A protein surface that mixes charged and greasy groups poses a chemical problem: a binder must cover the hydrocarbon without stripping water from polar groups that then find no partner. The site here, on GDP-mannose pyrophosphatase from Planctomycetota, is such a surface, formed by β-strands and neighbouring helices and loops. The structures and the changes in binding described below all come from a computer model that rates predicted interfaces, and none has been measured.

The target sequence is: MSLPHSEIVLQTRKFQIIRKELAGSPEPIRYVIRHPGAVAILPVLDDGRLVFVKNYRVSIDAELLEIPAGTREPGESAEQTAIRELEEETGYRARVWRQLCEFYTSPGITDEKMTLFLAQSLESGQPRPAPDERLEPCLLTFEEALTAVSKGVVRDAKSLVAILFYQNMMRQ

The starting design, a 74-residue minibinder, is: EEFEVEVELSDDGEFYTIHVDSPRGENVFVLREYLEELAEKGQSLRFDLLDADEEVELKLDPAGRVRARRRRRR

Structure prediction before any mutation:
């Protein structure tokens, strides 16, 4: 008798690779990435400018222009992660926060769920990026951000979601 | 016009989550120390709702509770 099961076949600091058996499937073995979850933050200054970071992404060997984001640590809520990641990556502390949406980043291969926050009433401080992060804060007006989307300068999913979601909110 | 909103203090005591009754339901969270700073100055926190044409004003009262008032923007 064969029972469905899952097992960890690789463990890294940020994710696991899980082997799953799907009873009754013609392709019973699947590999997926188990992820603890992540947050993304759209930080908006009082003058309406948006806070981005230039972020080197090892997975594509390129620098991207992105909104701040990070992976949840054990025992952290999404809110706690967002507060921590914003300050670490940009030096900003936000006083007012809102959740805009949640989405799966790539459900064909991972269960990574991203919670998108709007952060307002920003106060500046000093960034403290992790030793393995290369991040540079960059301010854009909303119009500059829209242009960057249309020209493919901003091209990661979470930043596209944030900019377009925020655009939709502002059309009232 | 004043009314109460549901408010929760986070487990680590760092922020308040405010559950605002709006057409889509809106959760806002605010750093505790920021509300305390405003309270020391006799001030309140104001912010606009995302899915309603309303402003919310939050105050930390003398008993240490967060109280809210909402009104239409302008």
């Amino acid at each position: 008798m064969s029972l469905p099961h899952s097992e960890i076949v690789l463990q890294t600091r940020k994710f696991q690779i899980i082997r799953k058996e799907l009873a009754g499937s013609p392709e019973p073995i699947r590999y997926v990435i188990r992820h603890p979850g992540a947050v993304a933050i759209l930080p908006v200054l009082d003058d309406g400018r948006l806070v981005f970071v230039k972020n080197y992404r090892v997975s594509i060997d390129a620098e991207l222009l992105e909104i701040p984001a990070g992976t949840r640590e054990p025992g952290e809520s999404a809110e706690q992660t967002a507060i921590r990641e914003l300050e670490e990556e940009t030096g900003y502390r936000a006083r007012v926060w809102r959740q805009l949406c949640e989405f799966y980043t790539s459900p064909g291969i991972t269960d990574e769920k991203m919670t998108l926050f709007l952060a307002q009433s920003l106060e500046s401080g000093q960034p403290r990026p992790a030793p393995d992060e290369r991040l540079e804060p960059c301010l854009l007006t909303f119009e500059e951000a829209l242009t960057a989307v249309s020209k493919g300068v901003v091209r990661d999913a979470k930043s596209l979601v944030a900019i377009l979601f925020y655009q939709n909110m502002m059309r009232q | 016009e004043e009314f109460e909103v549901e408010v929760e203090l986070s487990d680590d005591g760092e922020f308040y989550t405010i559950h605002v009754d709006s057409p889509r339901g809106e959760n806002v969270f605010v750093l505790r120390e920021y509300l305390e700073e405003l309270a020391e100055k006799g001030q309140s926190l104001r912010f606009d709702l995302l899915d309603a044409d309303e402003e919310v004003e939050l105050k930390l009262d003398p008993a240490g509770r967060v109280r809210a008032r909402r009104r239409r923007r302008r």

At the outset, the binder's second strand lies along a target strand, with a backbone hydrogen bond between binder Phe29 and target Trp97. Each mutant is compared with the parent sequence, meaning the best design up to that point. All swaps are in the binder, and every residue numbered above 74 belongs to the target.

What follows from Glu33→Asp in the first helix, together with Asp48→Ile in the third strand? Predicted affinity is about the same, and the parent sequence stays. The shorter Asp33 loses the salt bridge that glutamate makes with target Arg93, and Leu50 slips off target Arg98. Ile48 keeps the hydrogen bond to Arg98, which uses the binder's backbone. The Arg93 bridge seems dispensable, perhaps because water competes well for exposed charges.

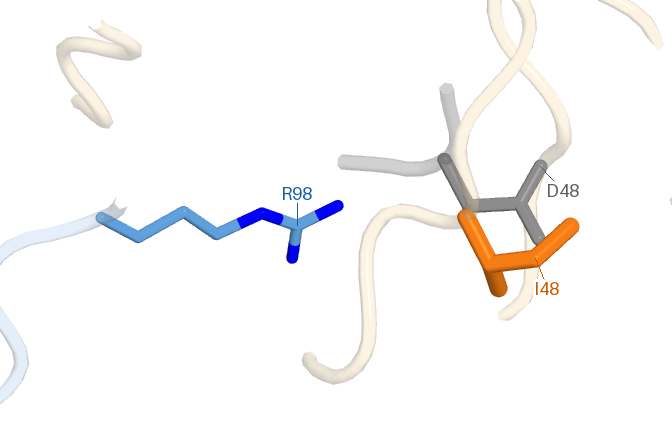
Asp48→Ile is shown beside target Arg98, with the old side chain in gray, the new one in orange and the target in blue. These views use one predicted model apiece and draw its polar contacts as dashes; the text follows the consensus of the predictions, so the two can differ.

How does the design respond to Phe15→Ile in the first strand plus Asp48→Val? The two are about level by the score, so neither swap is kept. Phe15 rests against target Glu79, whereas Ile15 only grazes Glu79 and Ile83. The backbone hydrogen bond at position 48 moves from Arg98 to Gln120, and Leu50 leaves Arg98 and Met169. New contacts, from Leu31 to Ile83 and from Tyr34 to Arg93, may offset these losses.

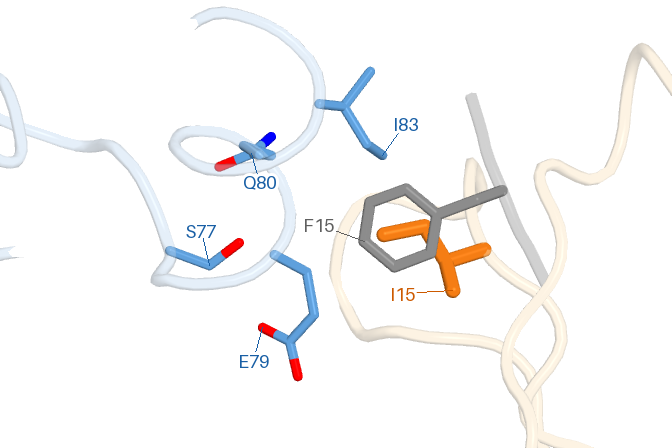
Phe15→Ile is shown with target Ser77, Glu79, Gln80 and Ile83.

What about Val30→Ala in the second strand, paired with Glu33→Ile? Predicted affinity is far lower, and the mutant is dropped. The model cannot place it reliably on the target. In the parent, Val30 just brushes target Arg95 and Glu33 pairs with Arg93. Since that pair has already been lost at little cost, suspicion falls on alanine, a poorer strand former than valine, although the greasy Ile33 could also be responsible.

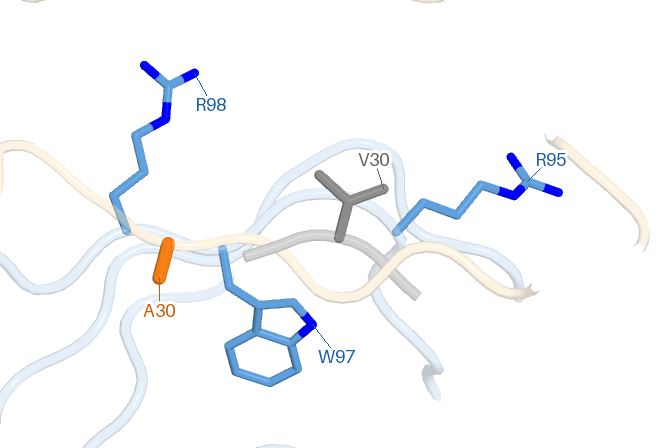
Val30→Ala is overlaid on the parent's pose, near target Arg95, Trp97 and Arg98.

What does Phe15→Trp do on its own? Predicted affinity is far higher, and this mutant becomes the parent sequence. Where phenylalanine leans on Glu79, the larger indole ring reaches target Ile83, Arg95 and Trp97. The binder shifts, giving up a hydrogen bond from Asp12 to Gln80, while Leu31 settles against Arg95 and Tyr34 gains contact with Val96 and a hydrogen bond to Ser121. The likely explanation is that a broad, flat ring covers this largely hydrophobic patch better than phenylalanine or isoleucine can.

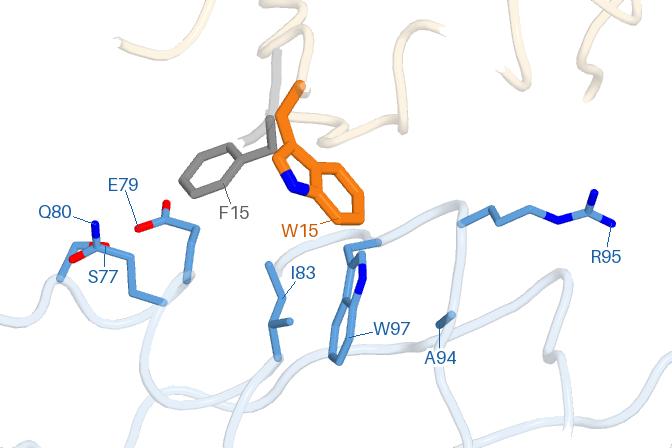
Phe15→Trp is shown among target residues including Glu79, Ile83, Arg95 and Trp97.

With Trp15 in place, what is the effect of Val30→Asp? The mutant is far inferior by the score and is set aside. Val30 now sits against target Val96, but with aspartate the model finds no dependable binding arrangement. Pressing a carboxylate onto hydrocarbon is costly, and aspartate, like alanine, favors strands less than valine does. Both results at this position suggest a need for a branched, hydrophobic side chain.

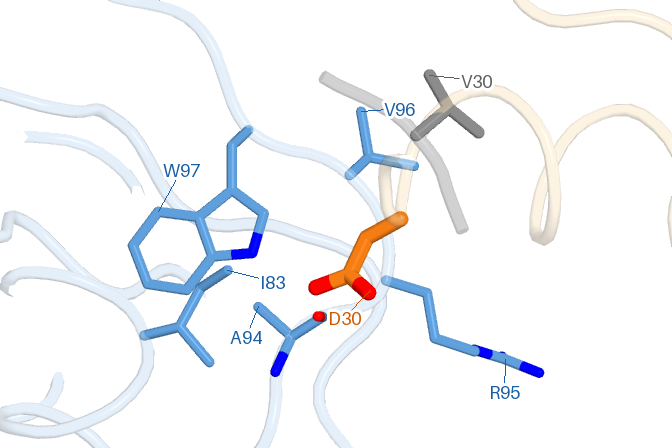
Val30→Asp is overlaid on the parent's pose, beside target Arg95, Val96 and Trp97.

How do Trp15→Arg and the second-strand swap Val28→Phe fare together? They give far lower predicted affinity, and the parent sequence stands. Arg15 makes only glancing contact with target Glu79 and Gln80, abandoning the patch that tryptophan covers. The binder moves, and Tyr34 loses Val96 and Ser121. Phe28 lies against Arg98 just as valine does, so the missing indole is the more plausible cause. A nearby opposite charge appears to be no substitute for that packing.

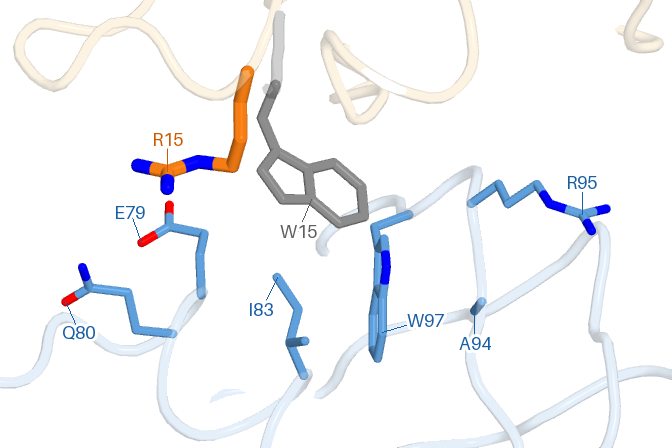
Trp15→Arg is shown with target Glu79, Gln80, Ile83, Arg95 and Trp97.

What happens with Leu31→Glu in the second strand and Leu49→Val in a loop? Predicted affinity hardly moves, and the swaps are not adopted. Glu31 retains leucine's backbone hydrogen bond and packing with target Arg95, and adds salt bridges to Arg93 and Arg95. Val49, like the leucine, is only marginally in touch with the target. Meanwhile Phe47 loses Arg98 and Leu50 loses Leu100. Either the new bridges are worth little or these losses cancel them.

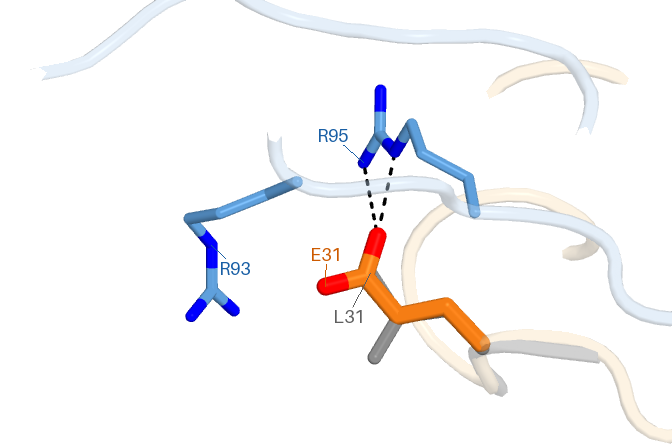
Leu31→Glu is shown with target Arg93 and Arg95.

Where does Phe29→Gln, combined with Asp48→Ala, leave the design? Its predicted affinity is far lower, so the parent sequence is retained. No trustworthy complex emerges for the mutant. In the parent, the Phe29 ring lies against target Glu79, Ile83 and Trp97, a surface that a polar amide is poorly suited to cover. Position 48 bonds through its backbone and has tolerated other side chains, which points to Phe29 as the greater loss without proving it.

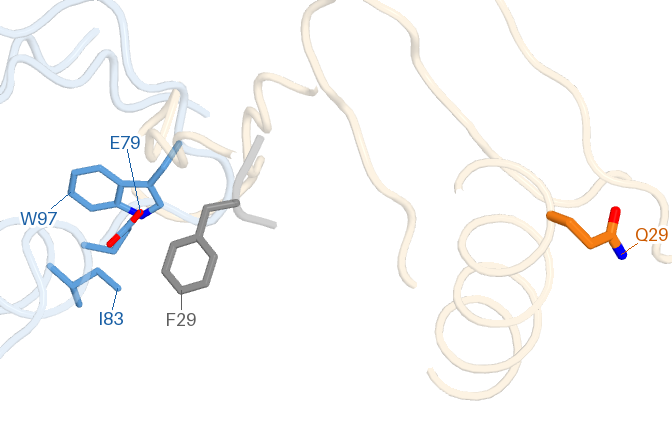
Phe29→Gln is overlaid on the parent's pose, with target Glu79, Ile83 and Trp97.

What comes of Leu31→Trp alongside Tyr34→Gln in the first helix? By the score this mutant is far inferior, and it is discarded. Its position on the target is too uncertain to read contacts from. In the parent, Leu31 meets target Arg95, and Tyr34 spans Arg95, Val96 and Ser121 while hydrogen bonding to the serine. Glutamine may be unable to replace that ring, or tryptophan may crowd the strand pairing; the two effects cannot be separated.

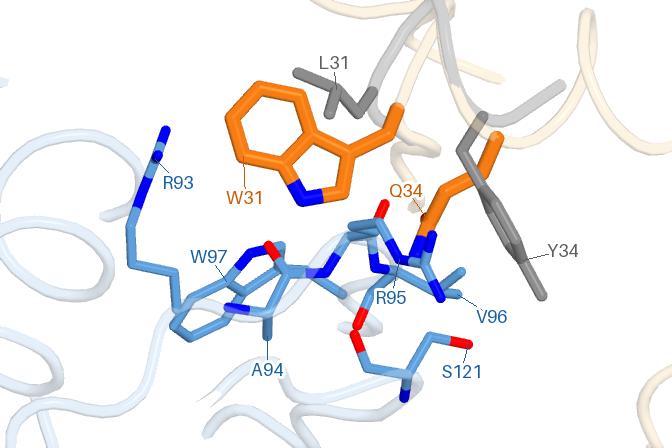
Tyr34→Gln and Leu31→Trp are overlaid on the parent's pose, near target Arg95, Val96 and Ser121.

What does the single swap Leu31→Asp bring? Predicted affinity is essentially unchanged, and leucine stays. Aspartate keeps both the backbone hydrogen bond and the packing with target Arg95, but forms no salt bridge despite the neighbouring positive charge. This position seems to contribute mainly through its backbone.

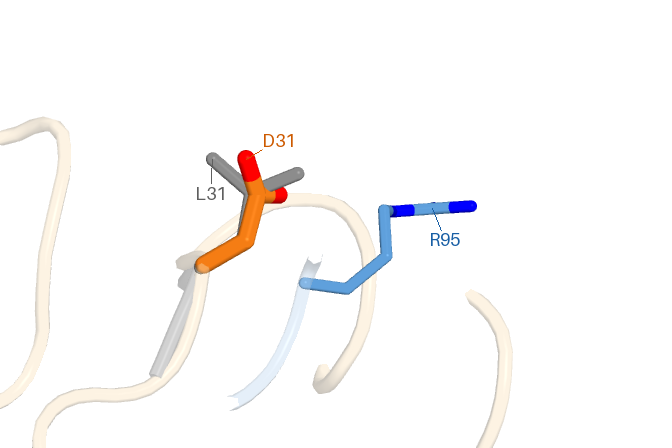
Leu31→Asp is shown next to target Arg95.

And what of Leu31→Met? The score puts it on a par with the parent sequence, which is kept. Methionine reproduces leucine's hydrogen bond and packing with target Arg95. Small and medium side chains, acidic or greasy, thus behave much alike here, though that tolerance may not extend to tryptophan.

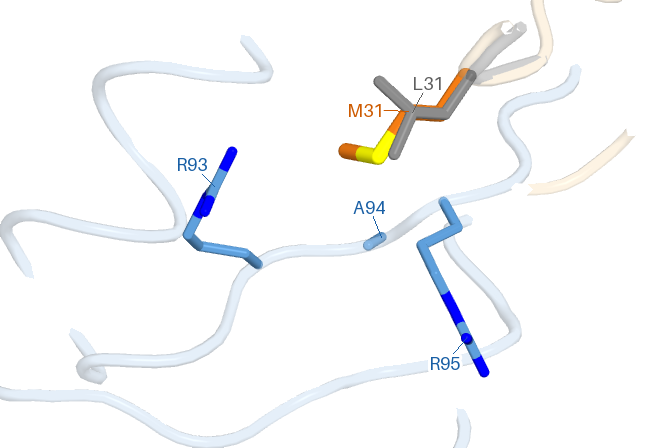
Leu31→Met is shown with target Arg93, Ala94 and Arg95.

How does Val28→Phe perform when accompanied by Arg67→Val in the fifth strand? Predicted affinity is higher, and both swaps join Trp15 in the parent sequence. Phe28 contacts target Arg98 as valine does, but an aromatic ring offers the arginine a broader face. Phe47 moves from Arg98 to Val96, and Leu50 loses Leu100. Position 67 has no lasting contact with the target before or after, so any effect is presumably indirect, perhaps through valine's preference for strands. Neither swap can claim the gain alone.

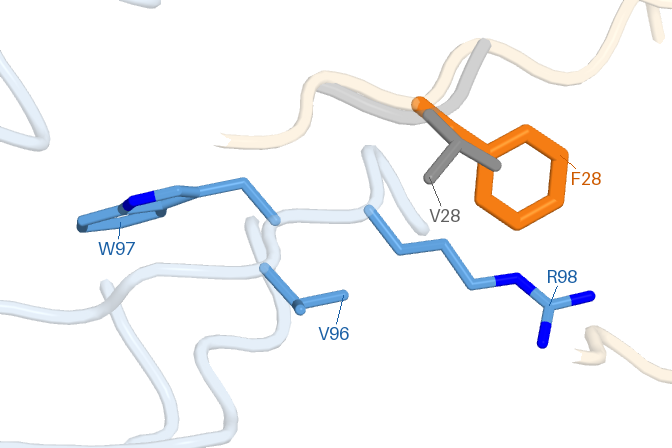
Val28→Phe is shown with target Val96, Trp97 and Arg98.

What results when Phe29→Gln is joined by Tyr34→Asp? The mutant is inferior by the score and is not carried forward. Gln29 keeps its backbone bond and packing with target Trp97 but loses Glu79, Ile83 and Phe117. Asp34 only skims Ala94 and Arg95, giving up Val96 and Ser121. The binder shifts, Arg24 lets go of Leu100 and Phe165, and Asn27 loses its backbone bond to Gln99. New contacts from Glu26, Phe28 and Leu38 apparently cannot make up for the two missing rings.

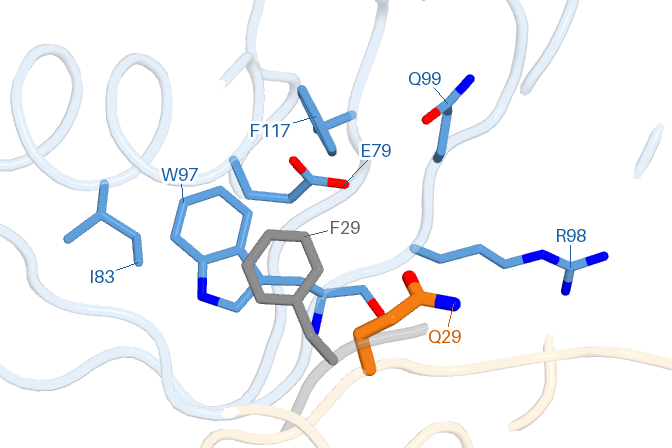
Phe29→Gln is shown among target residues including Glu79, Ile83, Trp97 and Phe117.

What is the outcome of Phe29→Trp with the loop swap Leu50→Ile? Predicted affinity is lower, leaving the parent sequence in place. Trp29 holds the backbone bond and reaches target Arg98 and Gln99, but no longer touches Ile83. Ile50 adds Leu100 while losing a backbone hydrogen bond to Gln172, and Arg24 comes off Phe165. Phenylalanine may simply fit this spot better than either glutamine or tryptophan, although the change at position 50 could contribute.

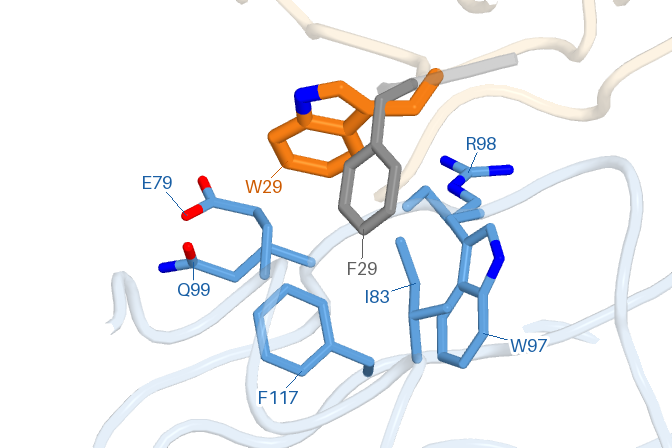
Phe29→Trp is shown with target Glu79, Ile83, Trp97, Arg98, Gln99 and Phe117.

How does the design fare with Phe3→Tyr near the N-terminus and Asp48→Pro? It is superior by the score, and both swaps are kept. Neither residue at position 3 makes a steady contact with the target, and Pro48 preserves the backbone hydrogen bond to target Arg98. The contacts do not explain the gain. Proline might stiffen the backbone in a useful shape, but its effect is not isolated from the tyrosine's.

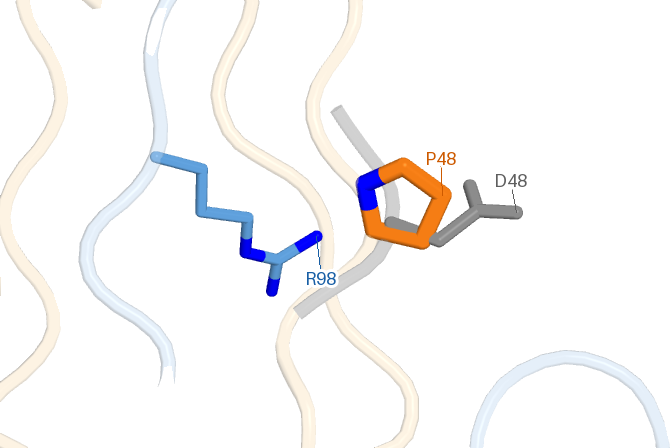
Asp48→Pro is shown beside target Arg98.

This last mutant is the best design overall, carrying Phe3→Tyr, Phe15→Trp, Val28→Phe, Asp48→Pro and Arg67→Val. Its predicted affinity is far higher than that of the starting design, and the model is confident in its interface.

Its sequence is: EEYEVEVELSDDGEWYTIHVDSPRGENFFVLREYLEELAEKGQSLRFPLLDADEEVELKLDPAGRVVARRRRRR

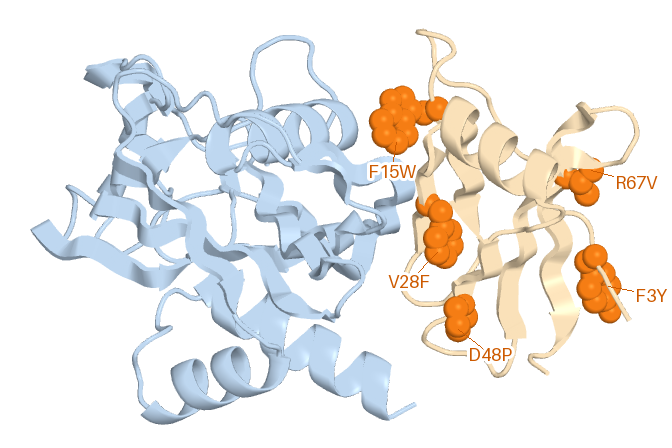
The final complex is shown with the target in pale blue, the binder in pale orange and the side chains that differ from the start as orange spheres.

For this target, the predictions favor a paired strand surrounded by well-fitted hydrophobic side chains. Binder residues 27, 29 and 31 make backbone hydrogen bonds with target Gln99, Trp97 and Arg95. The clearest preference is for tryptophan at 15, covering Ile83 and Trp97. Phenylalanine at 29 shares that patch, valine at 30 meets Val96, and tyrosine at 34 bridges Val96 and Ser121. Phe28, Pro48 and Leu50 gather around Arg98, with Leu50 also reaching Phe165 and Met169, though the support for these choices comes only from paired swaps.

The predictions argue against a charge at 30 and, less directly, against alanine at 30, arginine at 15, glutamine or tryptophan at 29, and glutamine or aspartate at 34. Position 31 accepts several side chains, and extra salt bridges from it to the target's arginines bring no evident gain.